Side-chain replacements in a minibinder against a bacterial cytochrome c protein

The target is a bacterial cytochrome c domain-containing protein, possibly just one domain of it. The site is a glycine-rich loop with a hydrophobic middle, flanked by polar and charged residues on helices. Nobody has measured binding here: all structures and outcomes are computed predictions.

Target sequence: MKRYAALALMLTLTTGAAMADEPVYTVTDGYKVDANTMKGFRTWRAAACDRCHGANQEGMVGPSLVNSLKTLTKEEFVKTVRDGRLEKGMQSFGTSQQVMDNMDHLYAYLKGRSDGAITRAKVEEAK

Starting binder, 63 residues: DEEDMSEEDREMRRMFMRVVKREFREIMKNGTAEEFVAYMKKNYPEGFRMYEPDAMRYIRENA

Predicted starting complex, target first:
């Protein structure tokens, strides 16, 4: 009875923790990402974000996204990309179907870069 | 030298210097040149590294 009581408590704790939140991204070996985060990388390239923010998101004529996403919320990120900041030289992507349809994925990729969990700009889809 | 630069490189320098002038104007309203340099190194590190001589000249002439 004592052995099974301890095991049951461990199982209930594990189950509860596993149901808390879904991660924004997953990555292994620093560059092997989930399919949705891979869509984010493809969107990053297709929208040519690297032209202004640098290939490694470290900041060129647009600011460092690696640094900015340490404090920007997802909502603030979405608003900035959708509406732009013309006074800062960032165009609106609100009329880009590719960017708008993949906004969550773009955020996931860049957040993983900002967190340091995705250790290089070029990623691959995990098998 | 400018003659050794491609047009793309010259355009990028011009774009970056527009960023420098804009941020300098905003930060120098209530800040110092040292705070401006720290800001640029934090938020535009690749651009600042690439065009540091141009940026520092602008700061010296306008601070």
């Amino acid at each position: 009875m004592k052995r099974y009581a301890a095991l049951a408590l461990m199982l209930t704790l594990t189950t509860g923790a596993a149901m808390a939140d879904e991660p924004v991204y997953t990555v292994t070996d620093g560059y092997k990402v989930d399919a949705n985060t891979m869509k984010g990388f493809r969107t990053w390239r297709a929208a040519a974000c690297d032209r202004c923010h640098g290939a490694n998101q470290e900041g060129m004529v647009g600011p460092s996204l690696v640094n900015s996403l340490k404090t920007l919320t997802k909502e603030e990120f979405v608003k900035t990309v959708r509406d732009g900041r013309l006074e800062k030289g960032m165009q609106s992507f609100g009329t880009s179907q590719q960017v708008m349809d993949n906004m969550d994925h773009l955020y996931a990729y860049l957040k993983g870069r900002s967190d340091g969990a995705i250790t290089r700009a070029k990623v691959e889809e995990a098998k | 030298d400018e003659e050794d630069m491609s047009e793309e490189d010259r355009e990028m320098r011009r774009m970056f210097m527009r960023v420098v002038k804009r941020e300098f104007r905003e930060i120098m309203k209530n800040g110092t040149a040292e705070e401006f340099v720290a800001y640029m190194k934090k938020n535009y590190p690749e651009g600042f590294r690439m065009y540091e001589p141009d940026a520092m000249r602008y700061i010296r002439e306008n601070a």

Initially, Met12, Met15, Phe16 and Val19 on the binder's first helix gather around target Val61, while binder Arg22 and Glu23 meet target Lys88. The binder stretch from Lys42 to Met50, spanning the turn between the second and third helices, follows the target loop. This design is the current lead until a variant beats it.

Adding M12G and Y44F to the binder should make binding weaker. Met12 normally rests against target Met60 and Val61, and Tyr44, in the binder's loop, covers target Val61, Gly62 and Pro63. The variant has no reliable bound structure, but glycine removes a hydrophobic side chain and may loosen the helix, whereas phenylalanine drops only a hydroxyl.

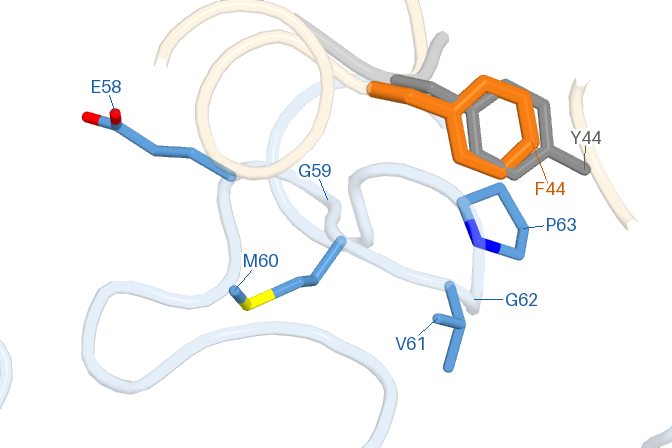
Y44F beside target Val61, Gly62 and Pro63, with the old side chain gray, the new one orange and target residues blue. In every panel, a dashed line is a polar contact in that particular model; only those that persist from model to model count as bonds in the text.

Our model suggests that E46W with Y51V hinders recognition of the target. In the third helix, Glu46 touches target Met60 and makes a backbone hydrogen bond with Gly59, while binder Tyr51 has no consistent partner. The new placement is uncertain, so tryptophan's bulk and the missing tyrosine ring are both suspects.

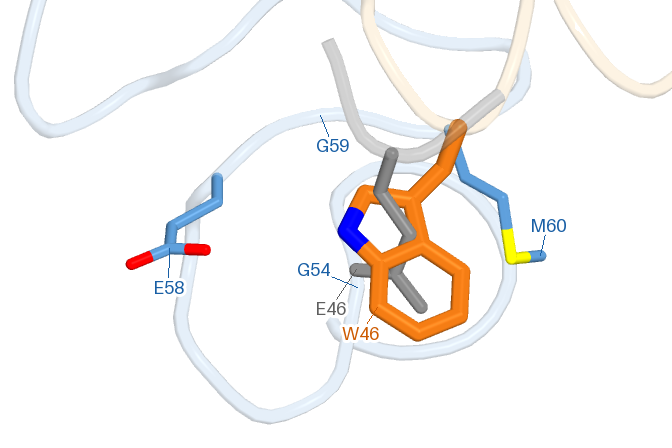
E46W with target Gly54, Glu58, Gly59 and Met60.

For the binder carrying R22Y and Y44F, predicted association is on par with the current lead, so neither is kept. Tyr22 still leans on target Lys88, losing both arginine's hydrogen bond and its charge repulsion, and binder Val19 slips off target Val61. Phe44 preserves tyrosine's contacts, which suggests that the hydroxyl is dispensable and that M12G explains the earlier loss.

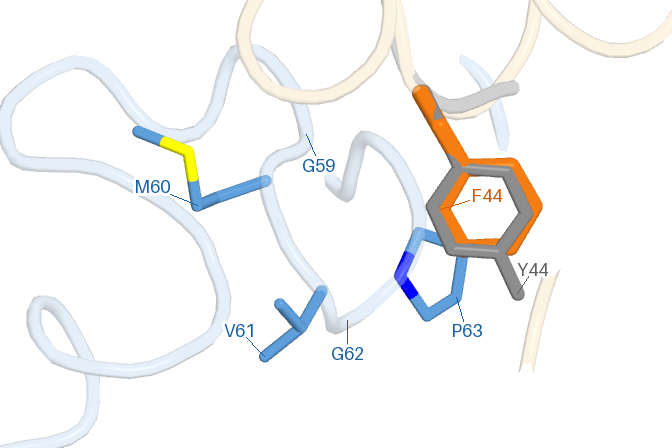
Y44F against the target loop from Gly59 to Pro63.

With V19D and Y44G, the binder's predicted affinity falls. Both original side chains lie against target Val61. No trustworthy complex emerges, but a charge beside that hydrophobic residue and the loss of a whole ring could each be costly.

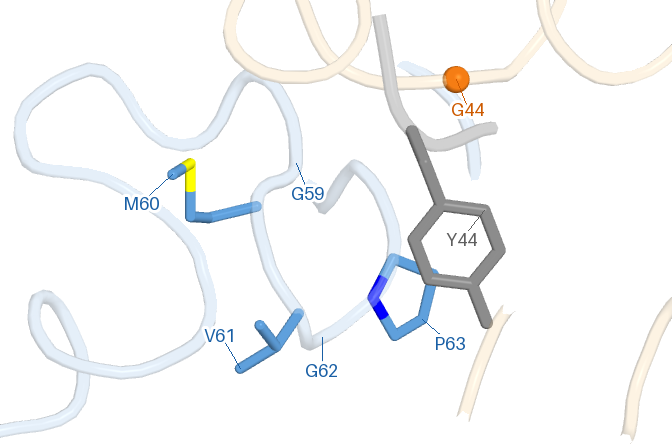
Y44G, overlaid on the earlier design's pose, near target Val61, Gly62 and Pro63.

Set against the current lead, the M12R and K42M variant is predicted to bind worse. Arginine puts a charge where Met12 meets target Met60 and Val61, and methionine removes one where Lys42, on the second helix, meets the polar target Asn67. Either could be a mismatch, and the bound geometry is too doubtful to decide.

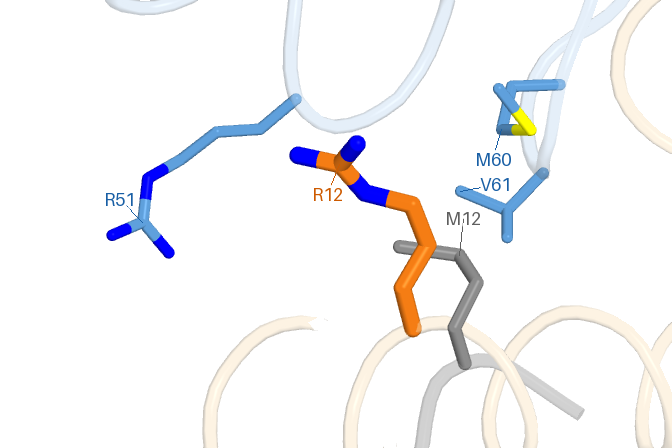
M12R with target Arg51, Met60 and Val61.

Here's the takeaway for R22Q with Y51L: predicted binding deteriorates. Glutamine may not reach the target Lys88 backbone as Arg22 does, though the Tyr22 variant manages without that bond. That casts some suspicion on losing binder Tyr51, without a dependable structure to check.

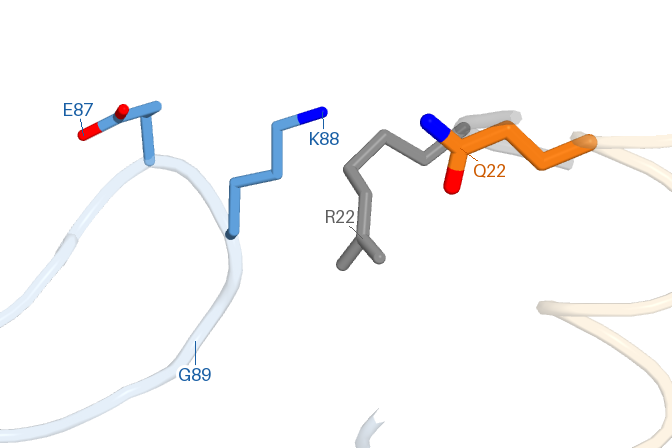
R22Q near target Glu87, Lys88 and Gly89.

Introducing F16R and E46H should weaken binding. Arginine replaces a ring that touches target Val61, plausibly a poor trade on a hydrophobic surface. Histidine removes a negative charge near target Glu58, but the binder cannot be placed reliably and the two effects are inseparable.

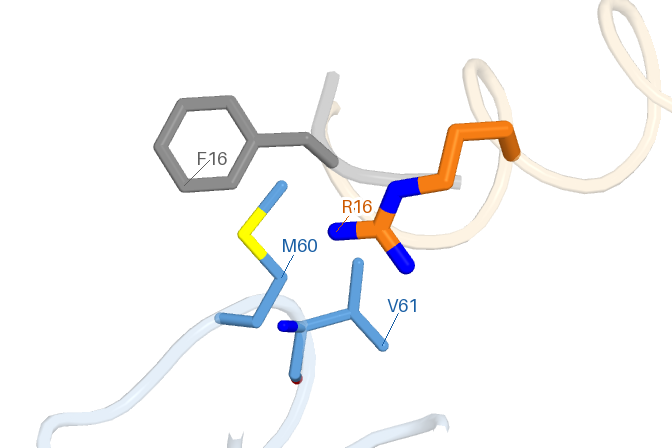
F16R, superimposed on the earlier design's pose, with target Met60 and Val61.

Our model suggests that P45D with E46D leaves recognition about the same, and the current lead stays. At the start of the third helix, Pro45 rests on target Glu58 and binder Glu46 sits near its charge. Two aspartates might be expected to repel that acid, so the tie is unexplained, and the variant's docking is uncertain.

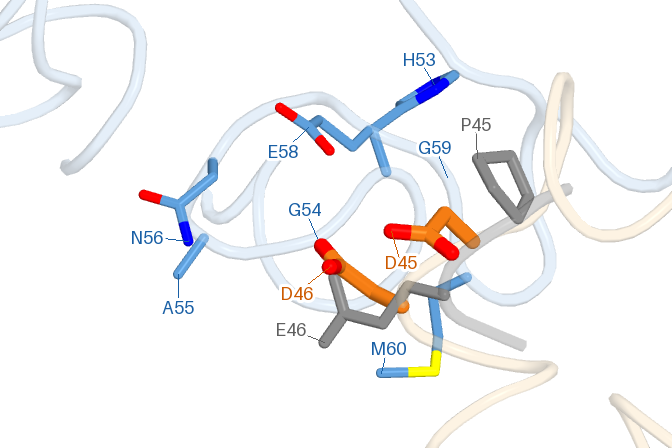
P45D and E46D alongside target Asn56, Glu58, Gly59 and Met60.

For the binder carrying R22V and M50K, predicted association is strongly favored over the current lead, and both are carried forward. Val22 touches target Lys88 without arginine's hydrogen bond or like charge. Lys50, in the third helix, gives up methionine's contact with target Met60 and finds no stable substitute.

Elsewhere, binder Glu8 gains a salt bridge to target Arg51, and binder Pro45 and Glu46 settle against target Gly59 and Glu58, respectively. Binder Val19, Lys42 and Gly47 lose their respective contacts with target Val61, Asn67 and Gly59. The gain may come from a shift in how the binder sits, and neither replacement can claim it alone.

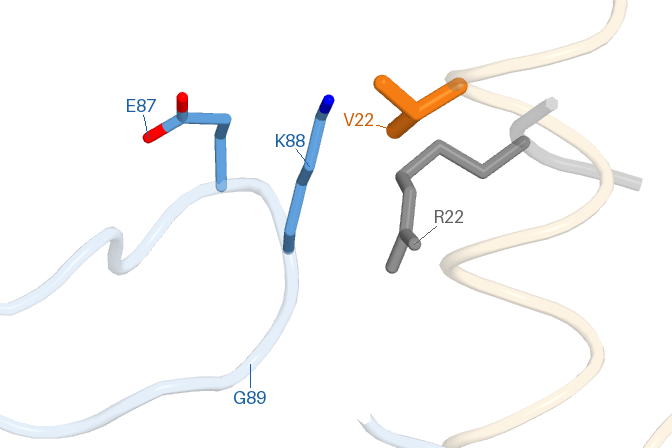
R22V beside target Glu87, Lys88 and Gly89.

When the binder is modified by R18L and G47V, its computed affinity falls sharply. Arg18, on the first helix, only grazes target Leu86, Glu87 and Gly89, and binder Gly47 just brushes target Gly59 and Met60. The variant has no convincing bound arrangement; perhaps a branched valine cannot fit so close to the loop.

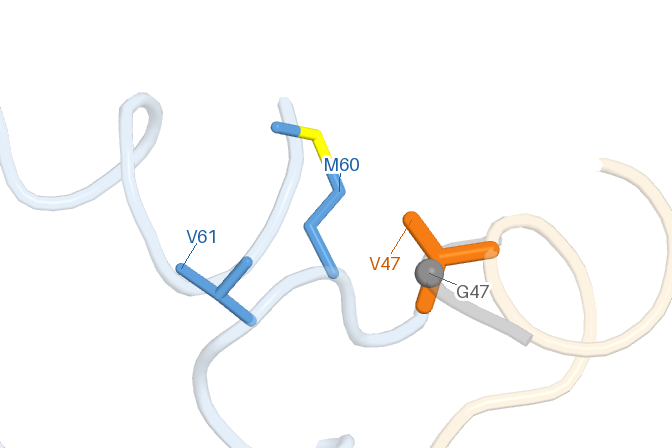
G47V with target Met60 and Val61.

Compared with the current lead, the P45A variant is predicted to bind better, and it takes over. Proline touches target Glu58 and Gly59 but has no backbone NH to donate. Alanine keeps the Glu58 contact and adds a backbone-to-backbone hydrogen bond with it, a likely reason for this single replacement's gain. Binder Glu46 also reaches target Gly54 and Ala55, and binder Lys42 regains target Asn67, while binder Val22 leaves target Lys88.

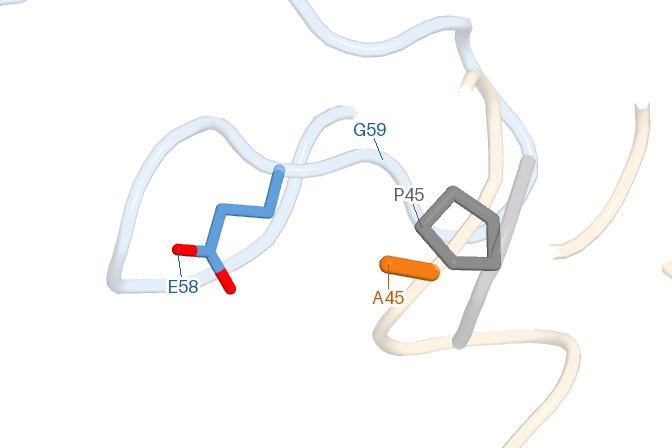
P45A next to target Glu58 and Gly59.

The takeaway for E11D with Y51V is that predicted binding deteriorates badly. Neither position holds a lasting target contact before or after. Binder Met12 loses target Arg51 and binder Phe16 gains target Met60, which hardly explains so large a drop. Aspartate and valine are both modest helix formers, so the cost may lie in the binder's own fold.

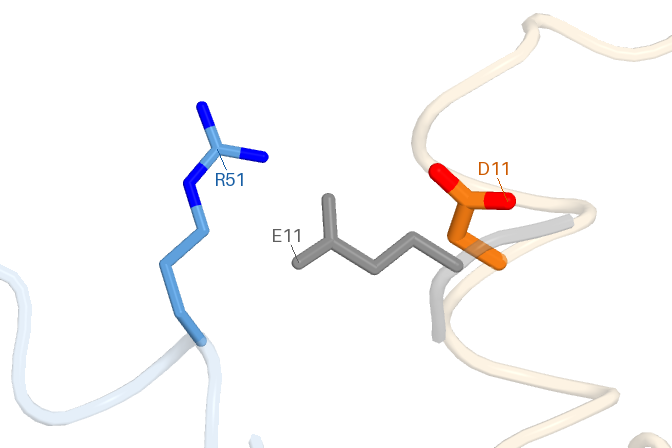
E11D with target Arg51.

Adding F16Y should make binding no different, and it is not retained. Either ring only skims target Met60 and Val61 in this complex, so the extra hydroxyl apparently has little to gain or disturb.

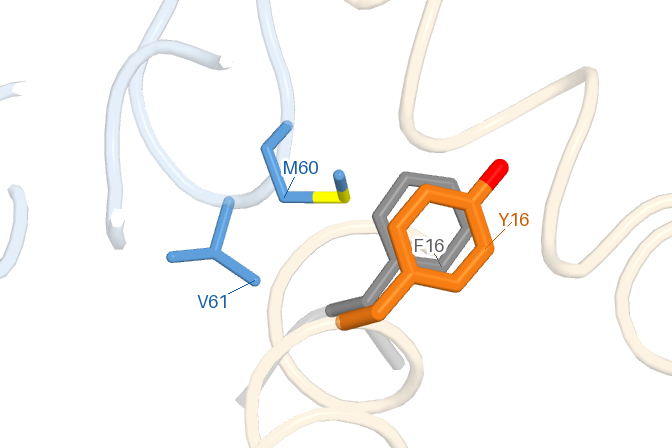
F16Y near target Met60 and Val61.

Our model suggests that M12S with M15F impairs recognition. Met12 now lies against target Arg51 and Val61, whereas the short, polar serine scarcely reaches Met60 and Val61. Binder Phe15 keeps methionine's contact with target Val61, and binder Tyr51 picks up target Met60. Lost packing at position 12 seems the likelier cause, in line with the glycine and arginine variants.

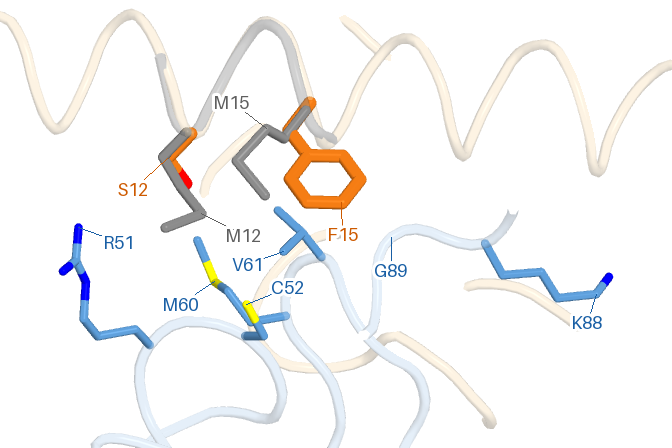
M12S and M15F with target Arg51, Met60, Val61 and Lys88.

For the binder carrying V22R and E46K, predicted association is favored over the current lead, and both are kept. The restored Arg22 touches target Lys88, which valine had left. Glu46 hydrogen-bonds to the backbone of target Ala55, Asn56 and Glu58, but holds its negative charge close to Glu58. Lys46 gives up those bonds, lies along target Glu58 and Met60, and retains the backbone bond with Gly59. Binder Tyr51 also gains target Met60. Relief of repulsion is a plausible contributor, though no new salt bridge appears and the replacements are not tested separately.

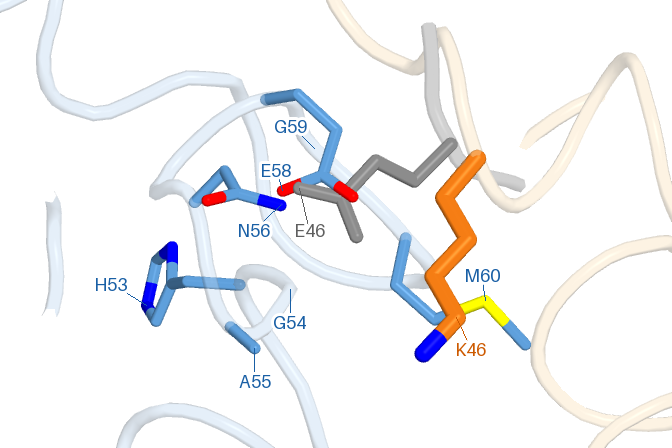
E46K with target Ala55, Asn56, Glu58, Gly59 and Met60.

With E8D and F16G, the binder's modelled affinity drops steeply. Asp8 keeps the salt bridge to target Arg51, and Gly16, like the ring it replaces, only grazes target Val61. Binder Tyr51 trades packing on target Met60 for a hydrogen bond to its backbone, and binder Arg22 gains one to the target Lys88 backbone. These contacts do not explain the loss; glycine may destabilize the first helix or leave a cavity.

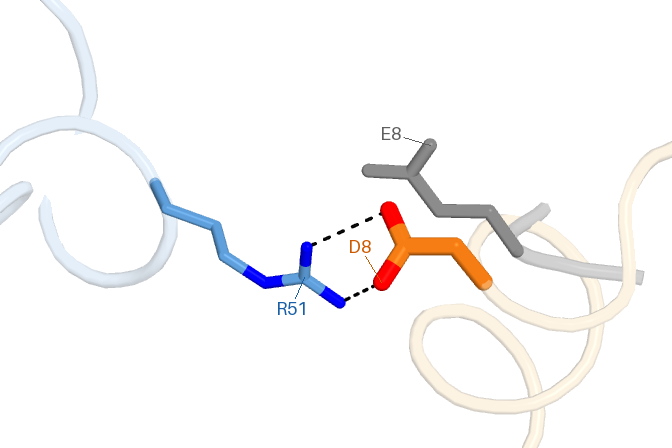
E8D with target Arg51.

The best design overall carries P45A, E46K and M50K, with position 22 back to arginine. It is predicted to bind far better than the start, and its interface is modelled with confidence.

Final sequence: DEEDMSEEDREMRRMFMRVVKREFREIMKNGTAEEFVAYMKKNYAKGFRKYEPDAMRYIRENA

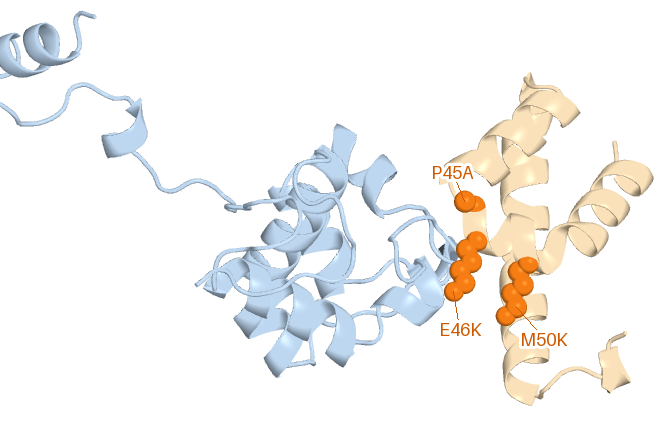
The final complex, with the target pale blue, the binder pale orange and the side chains changed by P45A, E46K and M50K as orange spheres.

So what does this target want? The predictions favor hydrophobic cover for target Met60 and Val61 from binder Met12, Met15 and Val19, plus an aromatic ring at binder position 44 over target Val61 to Pro63. They also favor backbone pairing, from binder Asn43 to target Ser64 and from binder positions 45 to 47 to target Glu58 and Gly59. There, alanine beats proline at 45, the only gain traced to one replacement, and the best design has lysine at 46 and glycine at 47. Around the edge, binder Glu8 pairs with target Arg51, binder Lys42 meets target Asn67, and position 22 accepts varied side chains.

The predictions disfavor variants that put glycine or charges into the first helix's hydrophobic patch, add bulk at binder Gly47, or swap the rings at binder positions 16, 44 and 51 for nonaromatic residues. Each of those warnings comes from paired replacements, so treat it as an inference.